Mutations in a minibinder against a cobalt transporter ATP-binding subunit

The target was the cobalt transporter ATP-binding subunit from Synergistota.

Target sequence: MTLSVDNISYSYNKGLPTECEALRGVSFRAESGILSVIGHTGSGKSTLAQHLNALIIPQSGSVTVDGADTSGSPAEVRSVRKKVGLVFQYPEQQIFAESVEEEISFAPKNWGLDEEGVKKSVAEALAAVSLSAEFLPLQPHNLSGGQKRKIAIASVIAAKPSYLVLDEPTAGLDCVSARELEALLAKFAAEGMGIIHITHDVELALRISSEILILEEGRVVFCGAPEECAKFLCSAPVKGLVLPDVLELSKRLASSGVVDKLEWSAEALLERLKEKWRARTK

Starting binder sequence: DDDDDDEDENEEKRRRRRYRILVIIIILQLIKEIMEEGDNSEEAKEFLKELYEILQDYFDDYRKDSDDDDDEDDEELKSLFELLRELYNQVLKN

Backbone model:
């Protein structure tokens, strides 16, 4: 199970004076777990997301999902679109159905399941986002923002994709709803799904990801584990990314020799400082 | 554009305020832990002194920026700094 992006490039308005090079030779691989894609506004994150389910086809290079090429035969493209679920930013704004059940039913119907299969898929998808069956007859727009976001995600996972691409999935949520969504993504990843999490929030990416990819002006400038990402960000400025406050403090303390490891949570940094204090007083 | 420039300047001010608050909170939490465990050792005092000296430019920069900030909302932050200084001096005094 592998999603592979091999040296893709893409420009909007190609050949026109308003041409915008959105992607400039992007390469990476995604498997199970959480891959966060971070970068500045206009870095190419959303354009990259749309390449992963064949909504946009690269002008050069290739995207393959478990061996199926997004530029391939109609059968290959259909395979990609079934395997890769895409959740746009503020996905509840795309909910048109008059009931939760109807909204979640759309994808399994589109993929040709019979009535019994659709009913089963809807029930499984709703349970997967931790909502009870009591939600099925409710009107989506009467629900809270966090509930609507879960319904929007359920409508995508009802097709049982292998990969879930989410563009700023916690945007606009209160702290409680955001943490619930983060836990949900971790659950999907633990169950074997490949999560591709697009965000501008560096601290969040460092906290939840197994790997982090940084885009700057359409190029990959870093790909690796969170600890290596933190070291990279401390040594090299990236356009439009703000170093998390705790990491910046940790950088200063490490440079001065007070601590020997970078930390990106306040609790971890405080514990590191307490360890150094206690080591001195023994 | 003009809105982008204003947004960038306001974001930098908010970032500096968050960073100042974070530094104060972490130092206060560390001092509280040392006091609660009753550690009056010279080693603990030296550790806090080294930490304070490393961050001294940061505290000094805060005082200079307070002169540039005419926001009355900064009174709570000023009070927090004064509490930090008092607790730090108590540890050094013992």
């Amino acid at each position: 199970m592998t999603l592979s992006v091999d040296n893709i490039s893409y420009s909007y308005n190609k050949g026109l004076p308003t041409e915008c090079e959105a992607l400039r030779g992007v390469s990476f691989r995604a498997e199970s777990g959480i891959l966060s894609v971070i970068g500045h506004t206009g870095s190419g994150k959303s354009t990259l997301a749309q390449h992963l389910n064949a909504l946009i086809i690269p002008q050069s290079g290739s995207v393959t999902v478990d061996g199926a090429d997004t530029s391939g035969s109609p059968a290959e493209v259909r395979s990609v679109r079934k395997k890769v679920g895409l959740v746009f930013q503020y996905p509840e704004q795309q909910i048109f159905a008059e009931s939760v059940e109807e909204e979640i039913s759309f994808a399994p119907k589109n993929w040709g399941l019979d009535e019994e299969g659709v009913k089963k898929s809807v029930a499984e998808a709703l349970a997967a986002v931790s909502l009870s069956a009591e939600f099925l007859p409710l009107q989506p727009h009467n629900l809270s923002g966090g509930q609507k976001r879960k319904i929007a995600i359920a409508s995508v996972i009802a097709a049982k994709p292998s990969y879930l691409v989410l563009d700023e999935p916690t945007a606009g949520l209160d702290c409680v709803s955001a943490r619930e969504l983060e836990a949900l993504l971790a659950k999907f990843a633990a169950e074997g799904m490949g999560i591709i999490h697009i965000t501008h929030d560096v601290e969040l990416a460092l906290r939840i990801s197994s790997e982090i990819l940084i885009l700057e002006e359409g190029r990959v400038v870093f790909c690796g584990a969170p600890e290596e990402c933190a070291k990279f960000l401390c040594s090299a400025p990236v356009k439009g990314l703000v170093l998390p406050d705790v990491l910046e403090l940790s950088k200063r303390l490490a440079s001065s020799g007070v601590v020997d490891k970078l930390e990106w949570s306040a609790e971890a940094l405080l514990e590191r400082l307490k360890e150094k204090w206690r080591a001195r007083t023994k | 554009d003009d809105d982008d420039d204003d947004e960038d300047e306001n974001e930098e001010k908010r970032r500096r305020r968050r960073y100042r608050i974070l530094v104060i909170i972490i130092i206060l939490q560390l001092i509280k832990e040392i006091m609660e465990e009753g550690d009056n050792s010279e080693e603990a005092k030296e550790f806090l002194k080294e930490l304070y000296e490393i961050l001294q430019d940061y505290f000094d920069d805060y005082r200079k920026d307070s002169d540039d900030d005419d926001d009355e909302d900064d009174e709570e932050l000023k009070s927090l700094f004064e509490l930090l200084r008092e607790l730090y001096n108590q540890v050094l005094k013992n």

All structures and binding outcomes came from computed predictions of the interface, not from measurements.

Round 1. The starting binder received Y19->K, D39->M and A44->W. Its loop residue D39 had hydrogen-bonded to target W277 and touched T281, while Y19 grazed target D245 and A44 grazed target W277 and T281. Predicted affinity decreased sharply, and the variant could not be placed reliably. Losing the hydrogen bond or crowding the loop with tryptophan may have contributed.

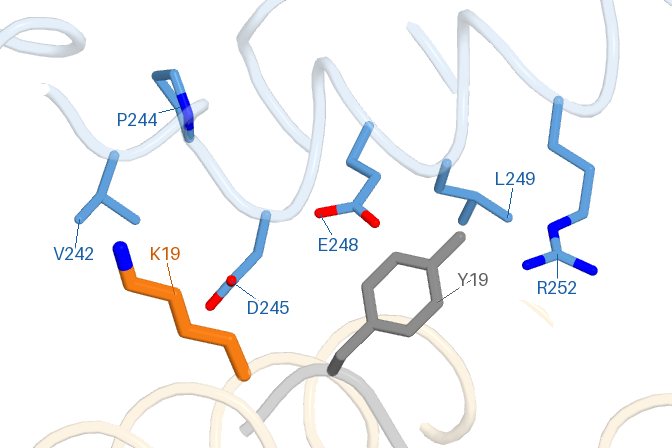
Y19->K overlaid on the earlier pose near target D245, E248 and L249, with the old side chain gray, the new one orange and target residues blue. Dashes in these pictures mark polar contacts in a single prediction; some don't hold up in repeat predictions, and the text doesn't count them.

Round 2. I26->F and L30->I altered the starting binder's first helix, where I26 had brushed target L270 and L30 had rested against target L273 and K274. The modelled interface deteriorated severely, leaving no dependable binding geometry. Both replacements were hydrophobic, so the difficulty probably lay in size or shape.

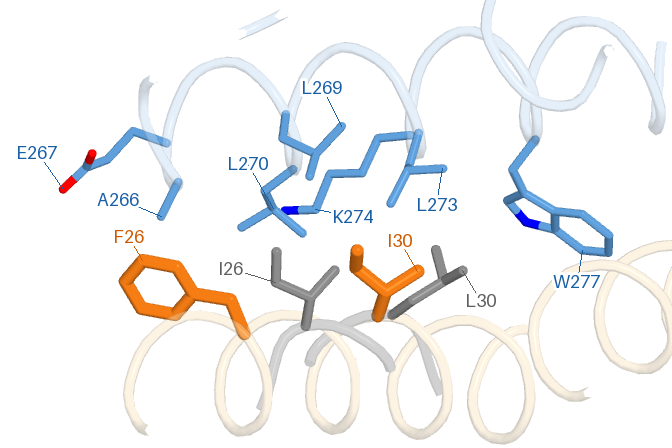
L30->I and I26->F beside target L270, L273 and K274.

Round 3. Y19->M, L22->F, I26->L and I34->F were combined. The first three positions had made marginal contact with target D245, A266 and L270, respectively, and I34 had lain against target W277. By the model, the variant was far less likely to bind than the starting design, which remained the current lead. No credible complex emerged, possibly because the new aromatic rings held the helix away from the target.

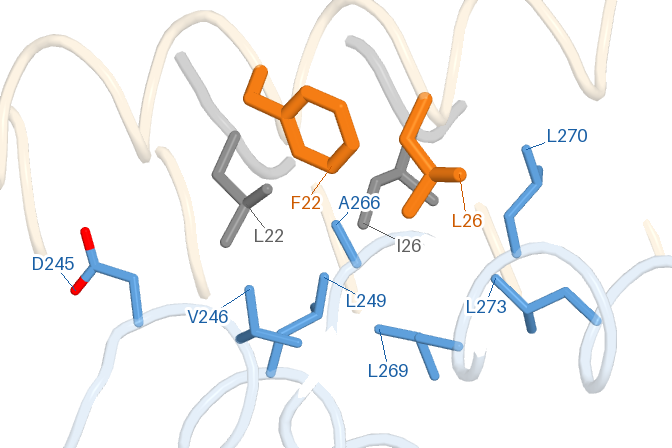
I26->L and L22->F with target V246, A266 and L270.

Round 4. The mutations were L22->V, I26->V and E37->A. Binder L22 and I26 had only skimmed target A266 and L270, whereas E37 had contacted target W277 and formed a salt bridge with R278. Predicted affinity increased, and this variant became the current lead. V26 nestled against target A266, L269 and L270, V22 lightly touched target V246 and A266, and A37 kept the tryptophan contact without the salt bridge. Binder R15 and Y19 gained hydrogen bonds to target H200 and D201, respectively, although binder I54 left target S256. Smaller side chains may have let the first helix settle closer.

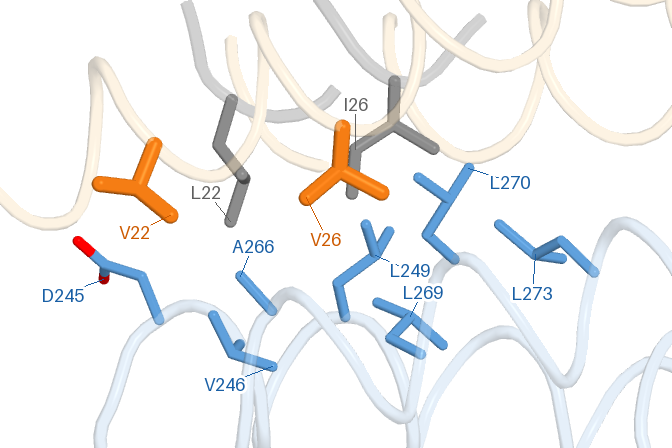
I26->V and L22->V among target V246, A266, L269 and L270.

Round 5. E12->N was paired with F47->Q. Binder E12 had scarcely reached target H200 and V242, while F47, on the second helix, had sat among target V258, L273, K276, W277 and R280. The modelled interface deteriorated greatly, and the mutations were discarded. The new contacts were uncertain, but a polar amide was probably a poor substitute for a ring surrounded by nonpolar groups, including the hydrocarbon stems of lysine and arginine.

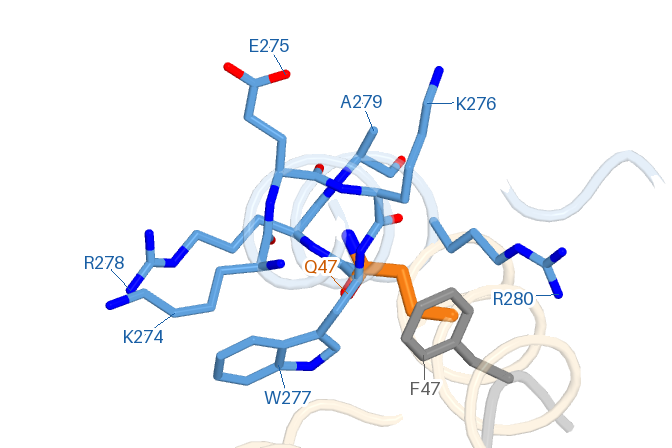
F47->Q superimposed on the earlier pose beside target K276, W277 and R280.

Round 6. The current lead received I34->V and Y58->E. Binder I34 had leaned on target W277, and Y58 had contacted target D245, E248 and R252, with a hydrogen bond to the aspartate. The variant was more likely to bind, by the model, and both mutations were carried forward. V34 still met target W277, while E58 formed a salt bridge with target R252. The binder shifted, bringing Y19 onto target E248 and L249 and V22 onto target D245, and parting R15 from target H200 and D201. Charge pairing and the new packing plausibly outweighed these losses, though neither mutation was tested alone.

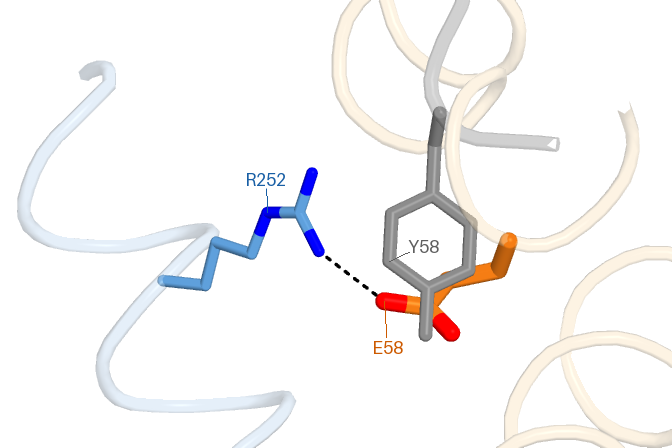
Y58->E and target R252, with the old binder overlaid on the new pose.

Round 7. R18->S and L30->A shortened two side chains on the first helix. R18 had grazed target D245, and L30 had spanned target L270, L273 and K274. Predicted affinity decreased, so the current lead stood. S18 hydrogen-bonded to target D245, A30 reached only target L273, and nearby packing rearranged. Alanine may have supplied too little nonpolar bulk for this patch.

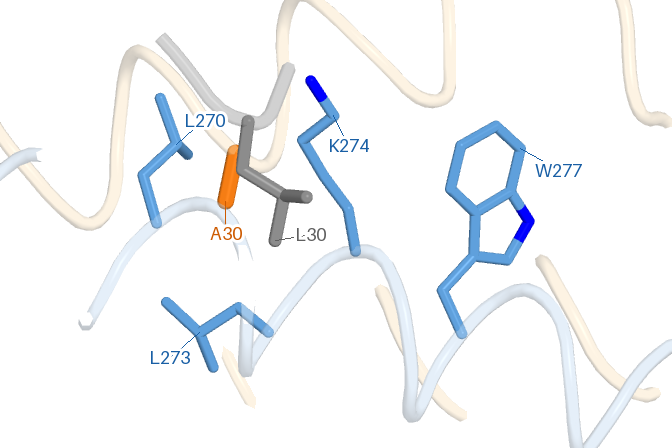
L30->A facing target L270, L273 and K274.

Round 8. F47->M, E50->Y and I54->K changed the second helix. F47 had lain among target V258, K276, W277 and R280, and E50 had touched target V258 and paired with R280. Binder I54 had contacted target S256 and made a backbone hydrogen bond to R252. A large decrease in predicted affinity followed, with no trustworthy placement. Plausible causes included losing the ring at position 47, losing the salt bridge, and setting a lysine near target R252.

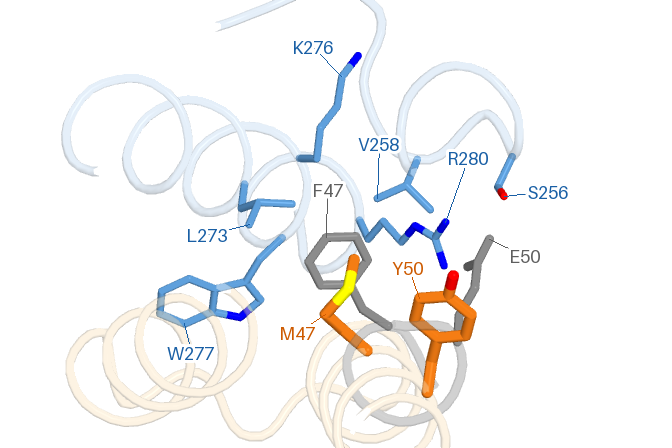
F47->M and E50->Y laid over the earlier pose near target V258, W277 and R280.

Round 9. R18->Y, L30->M, L55->K and D57->E were made together in the current lead. R18 had brushed target D245, and L30 had covered target L270, L273 and K274. Binder L55 had rested on target L249, R252 and L253, while D57 had formed a salt bridge with that arginine. By the model, binding became much less likely, and the complex was poorly defined. K55 was a plausible culprit, since it would put a positive charge beside two leucines and an arginine.

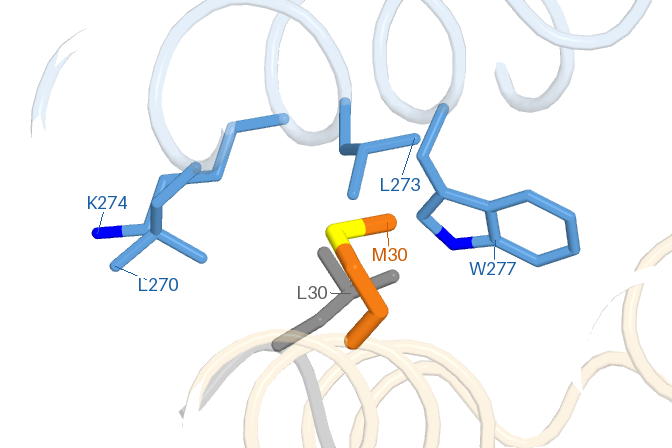
L30->M next to target L270, L273 and K274.

Round 10. This round combined Y19->I, V22->M, A44->E and L55->Y. Y19 had lain across target D245, E248 and L249, and V22 against target D245 and V246. A44 had skimmed target W277 and T281, and L55 had met target L249, R252 and L253. The modelled interface deteriorated drastically, and the variant was dropped. No reliable contacts could be assigned, but larger residues at binder positions 22 and 55 may have disturbed a close fit.

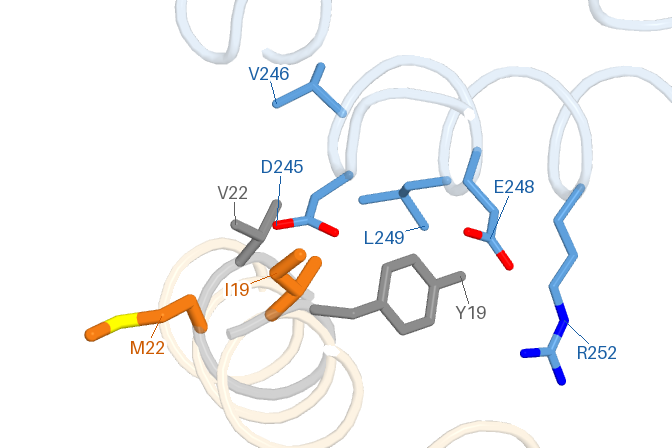
Y19->I and V22->M overlaid on the earlier pose by target D245, V246, E248 and L249.

Round 11. A44->V, F47->V and E50->D were introduced. A44 had lightly touched target W277 and T281, F47 had occupied the site lined by target V258, K276, W277 and R280, and E50 had contacted target V258 and paired with R280. Predicted affinity decreased steeply, and the binder's position was uncertain. As in rounds 5 and 8, removing F47 accompanied a large loss, suggesting a need for its broad ring, although other mutations were present each time.

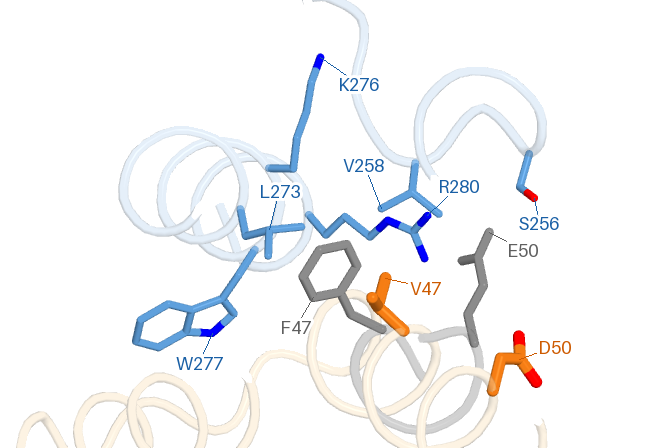
F47->V and E50->D superimposed on the earlier pose with target V258, W277 and R280.

Round 12. R18->H and L30->V were applied to the current lead, in which R18 grazed target D245 and L30 met target L270, L273 and K274. Predicted affinity was essentially unchanged, and neither mutation was kept. H18 remained marginal, and V30 reached only target L273. Binder F47 gained contact with that leucine as L51 lost it, and binder I54 moved its packing from target S256 to R252 and L253. Valine's extra bulk may have served better than alanine, but their similar contacts did not explain the differing outcomes.

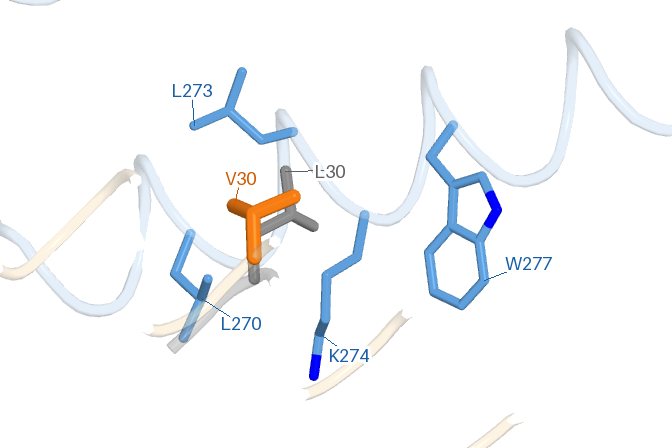
L30->V alongside target L270, L273 and K274.

Round 13. The mutations were D6->T, Q29->K and E33->A. Binder D6 had made no persistent contact, Q29 had rested on target L270, and E33 had formed a salt bridge with target K274. By the model, the variant was about as likely to bind as the current lead, which was retained. T6 stayed free of the target, K29 kept the leucine contact, and A33 only brushed target K274 and W277. The salt bridge therefore appeared dispensable, perhaps because water competed for both charges.

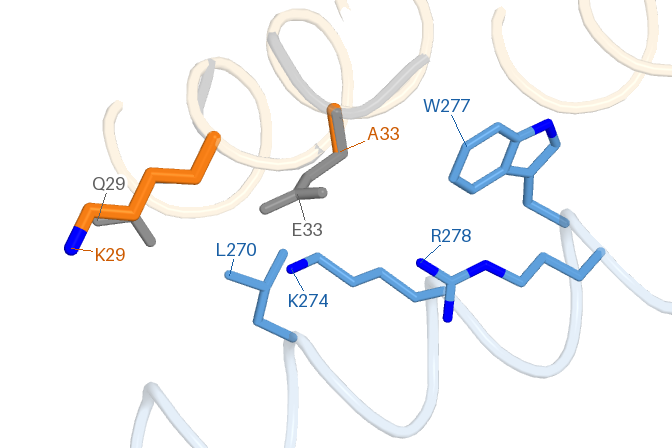
E33->A and Q29->K near target L270, K274 and W277.

Round 14. R18->A, L30->R, L51->V and D57->T were tested together. R18 had skimmed target D245, L30 had lain on target L270, L273 and K274, L51 had touched target L253, V258 and L273, and D57 had paired with target R252. The modelled interface deteriorated sharply, and the variant, lacking a dependable pose, was set aside. R30 probably suited neither the target's leucines nor its like-charged K274, although the other mutations could also have contributed.

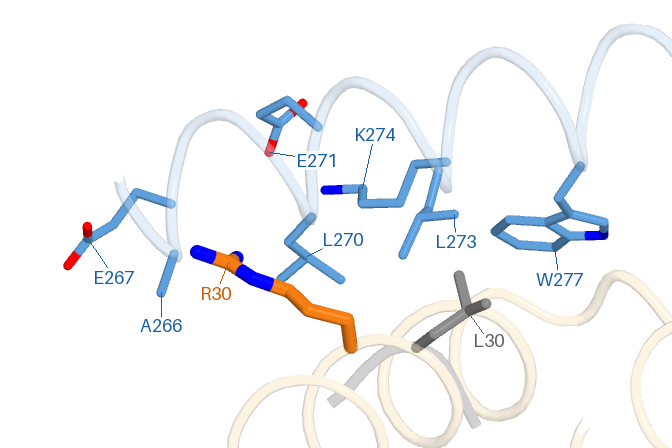
L30->R laid over the earlier pose among target L270, L273 and K274.

Round 15. The current lead received R18->S, R20->V, F59->Y and N89->L. R18 had grazed target D245, while the other three, one on each binder helix, had no lasting target contact. Predicted affinity increased, and all four were kept. S18 hydrogen-bonded to target D245, and the others stayed out of the interface. Binder I54 exchanged its backbone hydrogen bond to target R252 for packing, E50 left target V258, and L51 left target L273. The serine's bond may have helped, which would implicate L30->A in round 7, but effects on the binder's own fold could not be excluded.

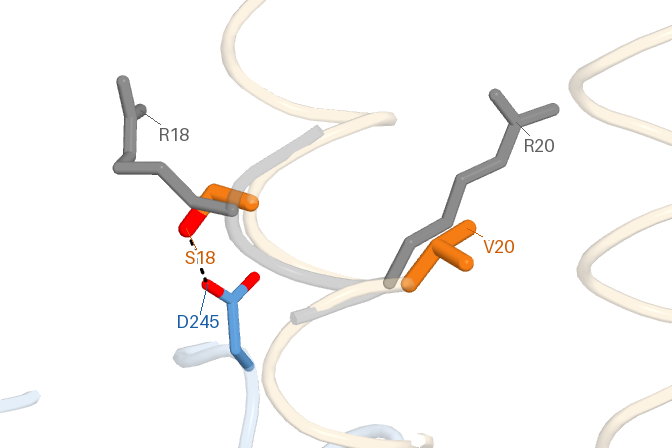
R18->S and R20->V shown with target D245.

The round 15 design was the best overall and, by the model, far more likely to bind than the start. It carried R18->S, R20->V, L22->V, I26->V, I34->V, E37->A, Y58->E, F59->Y and N89->L.

Final binder sequence: DDDDDDEDENEEKRRRRSYVIVVIIVILQLIKEVMEAGDNSEEAKEFLKELYEILQDEYDDYRKDSDDDDDEDDEELKSLFELLRELYLQVLKN

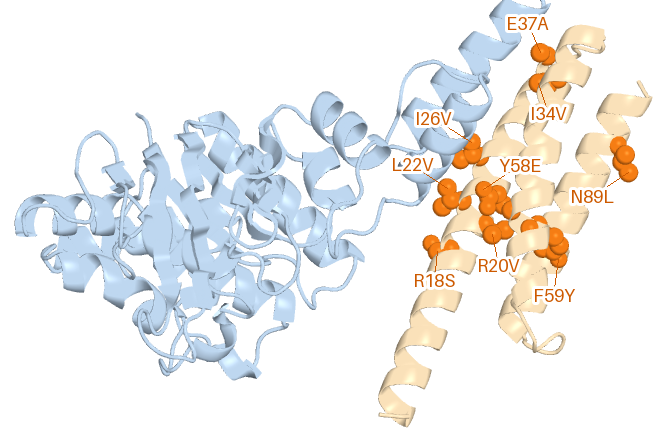
The whole final complex, with the target pale blue, the binder pale orange and side chains that differ from the start as orange spheres.

The predictions favored two binder helices with closely fitting nonpolar side chains. On the first, compact valines at 22, 23 and 26 met target V246, L249 and L269, and Y19 covered target D245, E248 and L249. Binder position 30 suited leucine or valine against target L273, while the small V34 and A37 met target W277. On the second helix, the ring of F47 appeared central, lying among target V258, L273, K276, W277 and R280.

Around this core, the predictions favored polar partners: binder S18 for target D245, binder D39 for target W277, and acidic side chains for the target's arginines, with E50 facing R280 and D57 and E58 facing R252. They disfavored designs that replaced F47, put phenylalanine at binder positions 22, 26 or 34, trimmed L30 to alanine, or placed positive charge at 30, 54 or 55, although each of these was tested only alongside other mutations.